The target is a bacterial protein of the C_GCAxxG_C_C family. The binding site is a largely helical surface, rich in acidic side chains, that takes in both ends of the chain shown.

Target sequence: MMNRSEEAKELFLSGYNCAQSILLSFADDLKFSKELAQKMAAGFGGGMGKRQETCGAVTGAIMVLGMMKGEEVNNNDELKAAAYGGVKDLTREFVASYKTTRCRDLTGCDLNTPEGEAKFKEEKIMENVCAGCVQKAVQIVENLTA

The starting design is an 85-residue minibinder: SPLKHSDAELKRLLVSASERALRRGRFASPARRRMGAYFLDRLLNGTLTIAPVRKRIDREGRALMARVYKRRYGLADADVREILR

Folding the sequences together gives this model.
Amino acid sequence: MMNRSEEAKELFLSGYNCAQSILLSFADDLKFSKELAQKMAAGFGGGMGKRQETCGAVTGAIMVLGMMKGEEVNNNDELKAAAYGGVKDLTREFVASYKTTRCRDLTGCDLNTPEGEAKFKEEKIMENVCAGCVQKAVQIVENLTA
Amino acid sequence: SPLKHSDAELKRLLVSASERALRRGRFASPARRRMGAYFLDRLLNGTLTIAPVRKRIDREGRALMARVYKRRYGLADADVREILR
Repeated sequence: MMNRSEEAKELFLSGYNCAQSILLSFADDLKFSKELAQKMAAGFGGGMGKRQETCGAVTGAIMVLGMMKGEEVNNNDELKAAAYGGVKDLTREFVASYKTTRCRDLTGCDLNTPEGEAKFKEEKIMENVCAGCVQKAVQIVENLTA
Repeated sequence: SPLKHSDAELKRLLVSASERALRRGRFASPARRRMGAYFLDRLLNGTLTIAPVRKRIDREGRALMARVYKRRYGLADADVREILR
């Protein structure tokens, strides 16, 4: 059986954004609509619409944490507390690997310029950096929720 | 209070409980069965080690983890009580 981090990477490299790929890798097991997840997560790519802020792998993982924690708790106050704690842990572990959560810092290029887009493609940043971020985010979530 | 089990004992308990749950086959849905099978597979192939499992139990507490083991992984009540002793 292919592990989930590899499934998310394959979805990402097939054309879904970082956040979409992570949600889709959990959709069957958490029983949520793939079509809804694709739409809800669409704006989180490129660090939220190419603003290059928080990486879509992190925001996608945050959405999964909410769904998994929602199964574990009995009310919304507990859900918020569990989700916030999970986000703190996820962020800490992601930063331990990458020093930052910001797409701009992770990619090292400005996707809002022709020069930055060219660099992103020429240096294969999608394959060499972003795919790894997707895998790491899934691995962290799976350890935090096991 | 800390769990009474060594890492090896905790792993054996989780594996045997997961195997019993899968043999029993009383999952709420095919998705739940897949999650239970994936949990067992990760324990057996080593992609889930006991350190993060123990850390989560310590951090989140026995009451919450009992719900997770029962609802998500389909473990029987008796098995969950033994795991969380």

All structures and outcomes here are computed, and none has been measured. Each candidate is made from the best design so far, called the template, and compared with it. Substitutions are always in the binder.

## Candidate 1

What does E60R do in helix 3? Predicted binding is much weaker. Binder Glu60 forms a salt bridge with target Lys69, although it also lies near target Glu72. With arginine, the model cannot place the binder reliably, plausibly because attraction to Lys69 turns into repulsion.

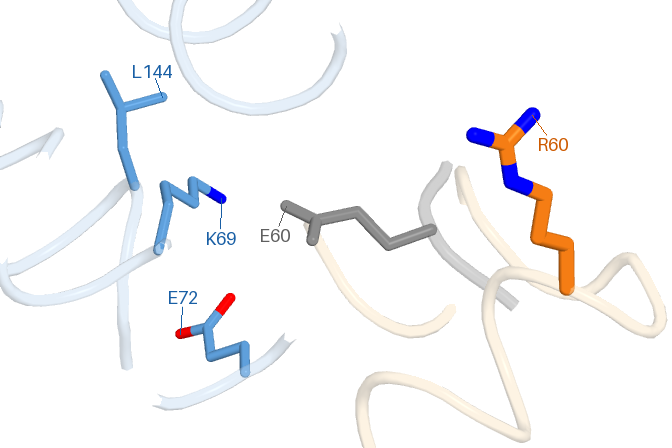
E60R laid onto the template's pose near target Lys69, Glu72 and Leu144, with the old side chain gray, the new one orange and target residues blue. Dashes in these pictures mark polar contacts in a single prediction; the discussion ignores those that don't recur across predictions.

## Candidate 2

How does F39E fare in helix 2? The modelled interface deteriorates sharply. Binder Phe39 rests against target Ala146, whereas glutamate finds no lasting partner. Binder Tyr73 also loses Ala146, and backbone hydrogen bonds nearby are rearranged. A charge probably suits this nonpolar contact poorly.

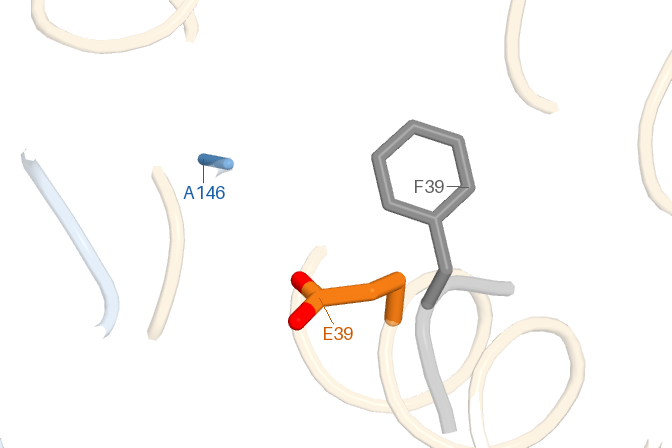
F39E beside target Ala146.

## Candidate 3

What follows from R42K + Y73F, in helices 2 and 4? This candidate is far less likely to bind, by the model. In the template, Arg42 lies against target Glu142 and hydrogen-bonds to Asn143, while Tyr73 touches target Ala146. Both substitutions reduce hydrogen-bonding capacity, but no dependable pose emerges and neither can be singled out.

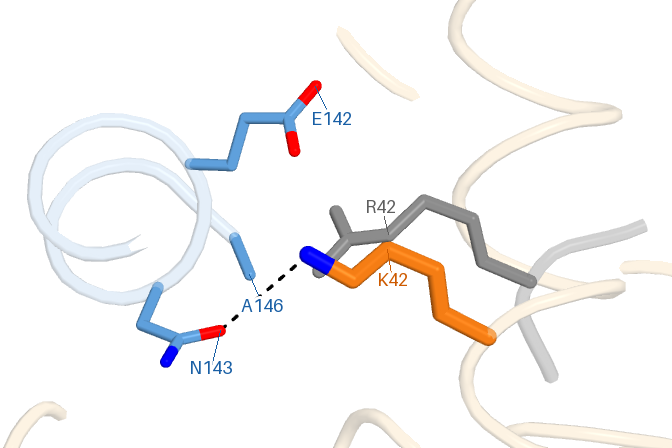
R42K with target Glu142, Asn143 and Ala146.

## Candidate 4

What is the effect of Y38K + P52S, in helices 2 and 3? Predicted binding is about the same, so the template stays. Binder Tyr38 hydrogen-bonds to target Glu142 and the Arg4 backbone. Lysine instead touches target Met1 and pairs with Asp29, though it sits near positive Arg4. Serine gives up proline's contact with target Asn143, so gains and losses may cancel.

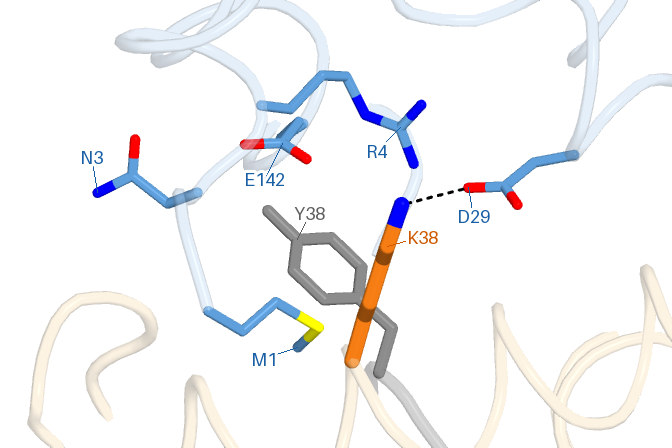
Y38K among target Met1, Asn3, Arg4, Asp29 and Glu142.

## Candidate 5

How does helix 2 respond to R32Y + F39N? The modelled interface deteriorates greatly. Binder Arg32's salt bridge to target Glu71 becomes a hydrogen bond from tyrosine, and Asn39 only grazes target Ala146. Binder Arg34 and Tyr38 also lose their bonds to the target backbone. Either substitution could be responsible.

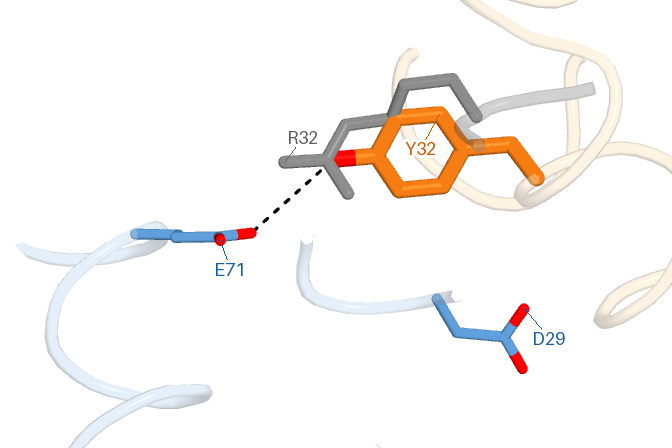
R32Y near target Asp29 and Glu71.

## Candidate 6

What happens with R56M in helix 3? By the model, binding becomes much less likely. Binder Arg56 forms a salt bridge with target Glu72 and hydrogen-bonds to the backbone of Leu144, Thr145 and Ala146. Methionine's side chain cannot donate such bonds, which may explain why the binder's placement becomes uncertain.

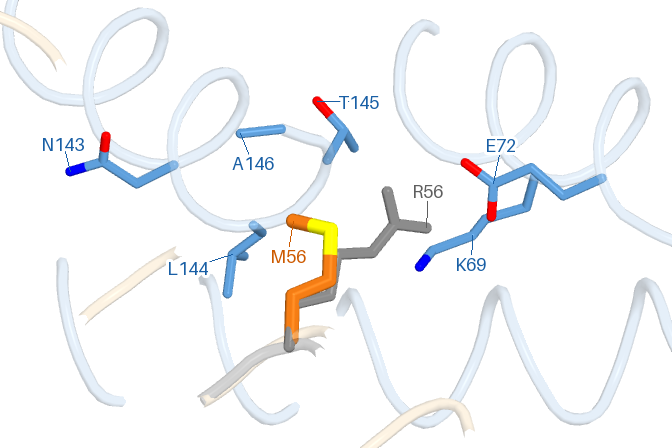
R56M laid onto the template's pose, with target Lys69, Glu72 and Asn143 through Ala146.

## Candidate 7

Where does R72N, in helix 4, lead? Predicted binding is weaker. Binder Arg72 pairs with target Glu71 and Glu72 and hydrogen-bonds to the backbone of Met68 and Thr145. Asparagine merely brushes Glu71, and seems too short, as well as lacking the charge, to tie these parts of the target together.

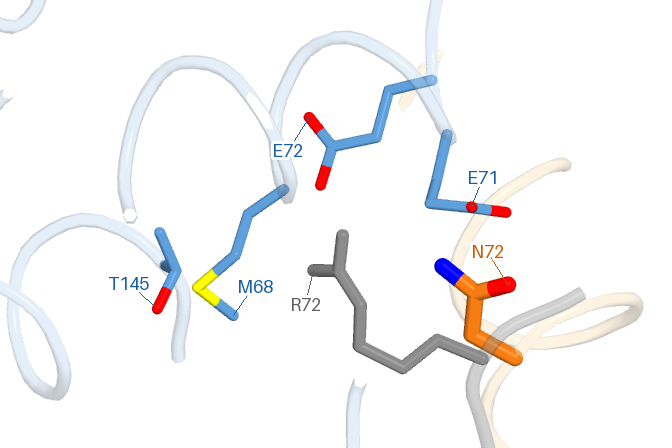
R72N with target Met68, Glu71, Glu72 and Thr145.

## Candidate 8

What comes of L64I + Y73H in helix 4? The modelled interface deteriorates. Binder Leu64 sits against target Glu72 and Tyr73 against target Ala146, and both replacements make only faint contact. Looser packing is a likely cause, though the two effects cannot be separated.

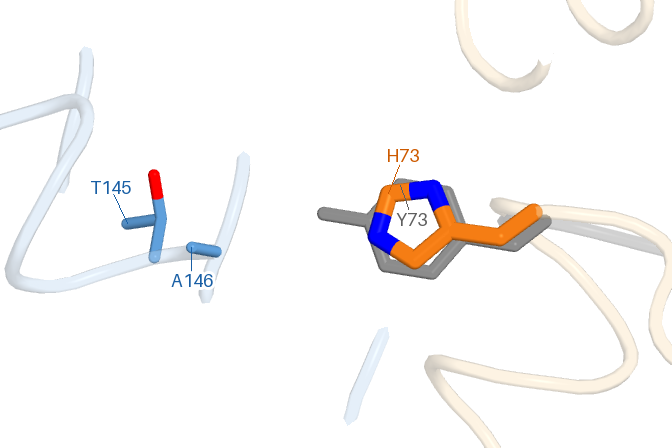
Y73H beside target Thr145 and Ala146.

## Candidate 9

What does P52V do in helix 3? Predicted binding is stronger, and this candidate becomes the template. Valine keeps proline's contact with target Asn143, and binder Arg56 now also rests on target Leu144. The contacts explain little, but valine restores a backbone NH and may let the helix settle more closely.

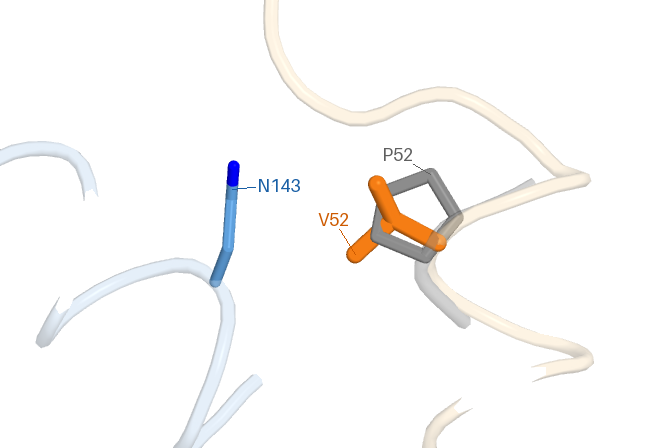
P52V beside target Asn143.

## Candidate 10

How does R67E fare in helix 4? The modelled interface is essentially as good as before, and the template is kept. Binder Arg67 hydrogen-bonds to the backbone of target Glu72, while glutamate makes no persistent contact. That bond appears dispensable.

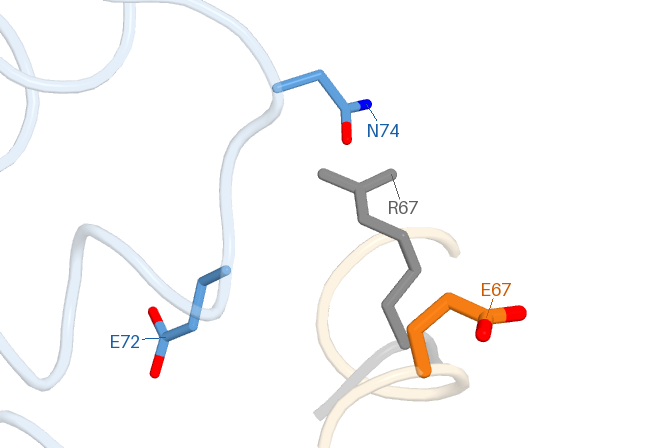
R67E near target Glu72 and Asn74.

## Candidate 11

What follows from E60Q + L64Y, in helices 3 and 4? The candidate is less likely to bind, by the model. Gln60 loses the salt bridge to target Lys69, while Tyr64 keeps leucine's contact with target Glu72 and bonds to the Lys69 backbone. Binder Arg71 takes over from Arg56 in pairing with Glu72, and Met35 and Val68 lose their contacts. The missing charge, the added bulk or both may be responsible.

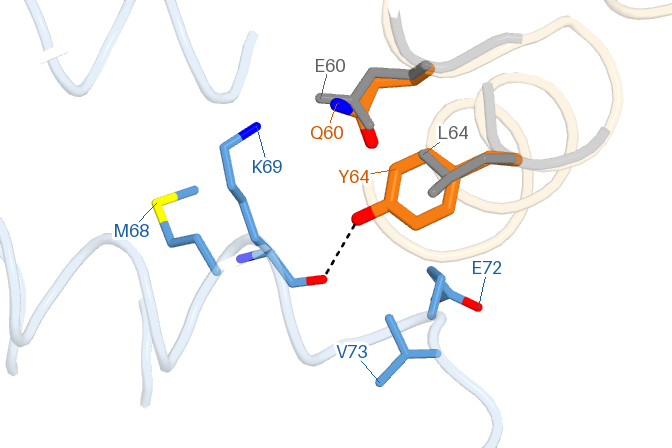
L64Y and E60Q with target Met68, Lys69, Glu72 and Val73.

## Candidate 12

What is the effect of R34K + R67W, in helices 2 and 4? Predicted binding weakens. Binder Arg34 forms a salt bridge with target Asp29, which lysine scarcely reaches. Trp67 trades the bond to target Glu72's backbone for contact with Glu71, and binder Ala31, Met35 and Val68 lose packing. Since Arg67 could be replaced earlier, the lost bridge or tryptophan's bulk is the likelier cause.

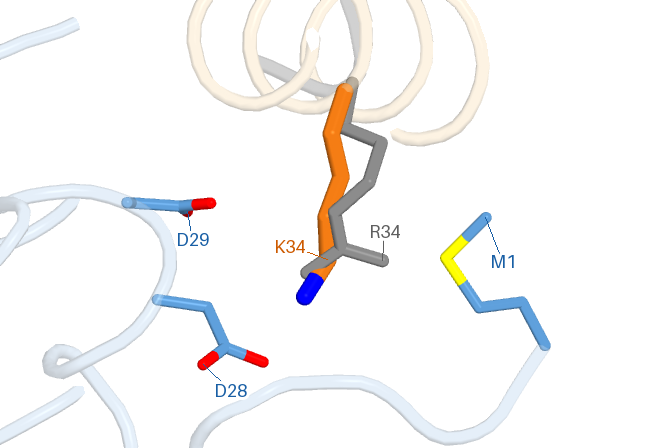
R34K near target Met1, Asp28 and Asp29.

## Candidate 13

What happens with E60Y + R72N, in helices 3 and 4? By the model, the candidate is far less likely to bind. The substitutions remove the charges that pair with target Lys69, Glu71 and Glu72, and no reliable pose is found. R72N alone cost less on the earlier template, suggesting that E60Y adds to the loss.

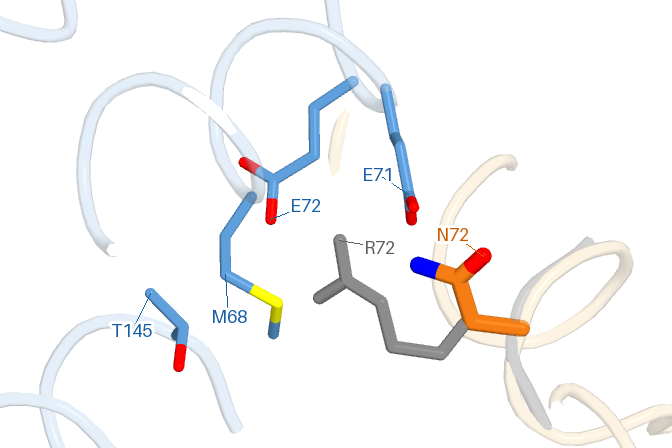
R72N laid onto the template's pose, with target Met68, Glu71, Glu72 and Thr145.

## Candidate 14

Where does L48F + R72K, in a loop and helix 4, lead? Predicted binding is far weaker. Binder Leu48 touches target Ala146, where phenylalanine may be too large. Lysine keeps the charge of binder Arg72 but lacks the branched tip that bonds to target Met68 and Thr145. The pose is too uncertain to test either idea.

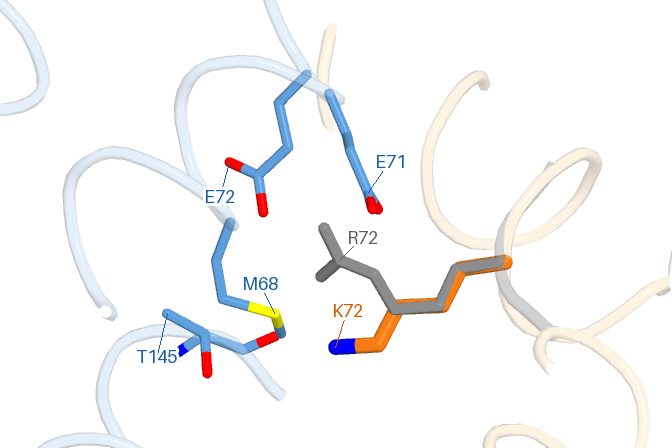
R72K laid onto the template's pose, with target Met68, Glu71, Glu72 and Thr145.

## Candidate 15

What comes of Y38R + L64V, in helices 2 and 4? The modelled interface improves, and both substitutions enter the template. Arg38 gives up tyrosine's hydrogen bonds to target Arg4 and Glu142, but forms salt bridges with Glu7 and Asp29 and bonds to the Met2 backbone. Val64 retains little of leucine's contact with target Glu72. Arginine's reach to those acids plausibly outweighs its nearness to Arg4, although neither substitution is tested alone.

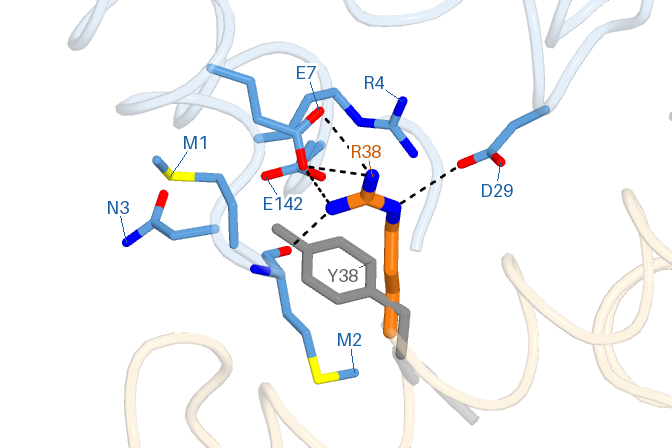
Y38R among target Met1 through Arg4, Glu7, Asp29 and Glu142.

## Candidate 16

What does R56N do in helix 3? Predicted binding holds about level, so the template keeps Arg56. Asparagine loses the salt bridge to target Glu72, but also escapes the like charge of Lys69, and it hydrogen-bonds to the backbone of Asn143 and Ala146. Set beside R56M on the earlier template, this suggests that backbone bonding matters more here than charge.

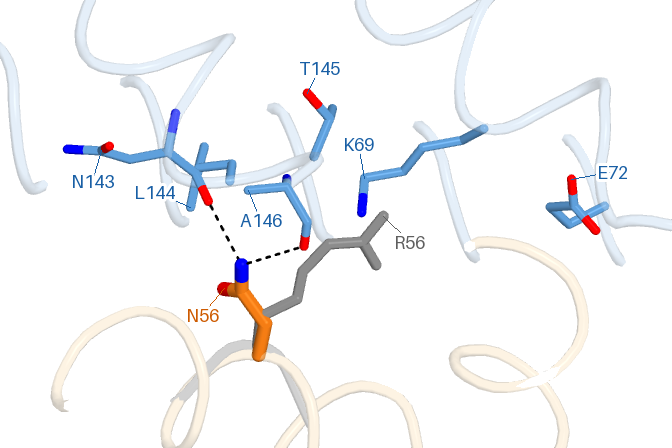
R56N with target Lys69, Glu72 and Asn143 through Ala146.

## Candidate 17

How does D41Q + R59K fare, in helices 2 and 3? This candidate is more likely to bind, by the model, and becomes the template. Binder Asp41 has no stable partner, whereas glutamine lies against target Met1 and bonds to its backbone. Lys59 keeps the salt bridge to target Asp89 without arginine's closeness to target Arg92. The new contact and the eased repulsion may both contribute.

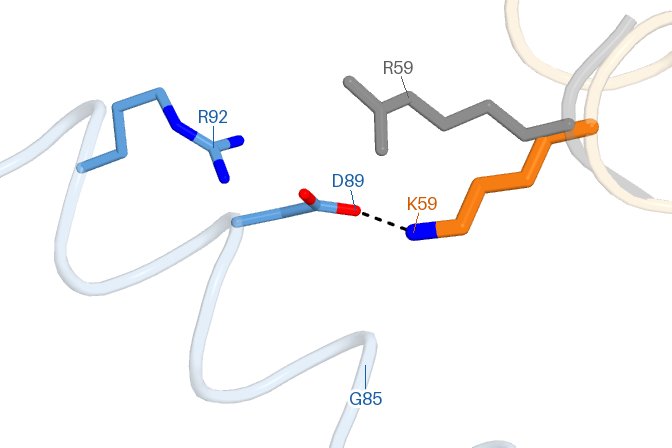
R59K near target Gly85, Asp89 and Arg92.

## What the target wants

Candidate 17 is the best overall, carrying Y38R + D41Q + P52V + R59K + L64V. Its modelled interface is confident, and its predicted binding is much stronger than that of the starting design.

Final sequence: SPLKHSDAELKRLLVSASERALRRGRFASPARRRMGARFLQRLLNGTLTIAVVRKRIDKEGRAVMARVYKRRYGLADADVREILR

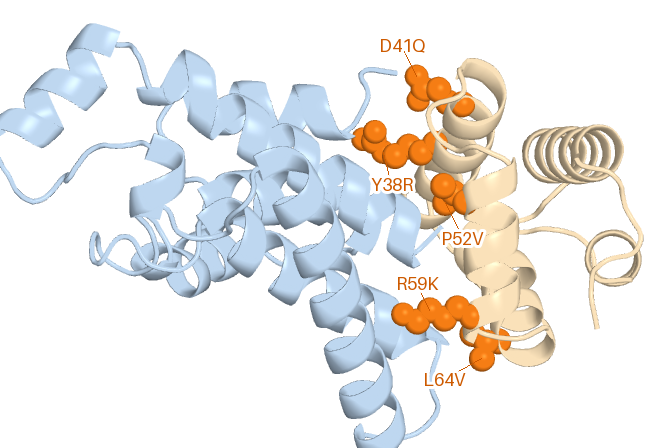
The final complex, with the target pale blue, the binder pale orange and side chains that differ from the start as orange spheres.

The predictions favor positive side chains matched to the target's acids: binder Arg72 for Glu71 and Glu72, Arg32 for Glu71, Arg34 and Arg38 for Asp29, with Arg38 also reaching Glu7, Arg42 for Glu142 and Lys59 for Asp89. Apart from Arg72, these preferences rest on paired substitutions. Binder position 60 instead favors glutamate, facing target Lys69.

At the target's chain ends, the predictions favor a hydrogen-bond donor at binder position 56, valine at 52 and, less certainly, Gln41, Leu48 and Tyr73. Phe39 is worth keeping, although its contact with target Ala146 comes and goes. Binder position 67 tolerates a charge reversal.

The changes to avoid, by the model, are a positive charge at binder position 60, an acid at 39, a side chain that cannot donate hydrogen bonds at 56 and a short, neutral one at 72.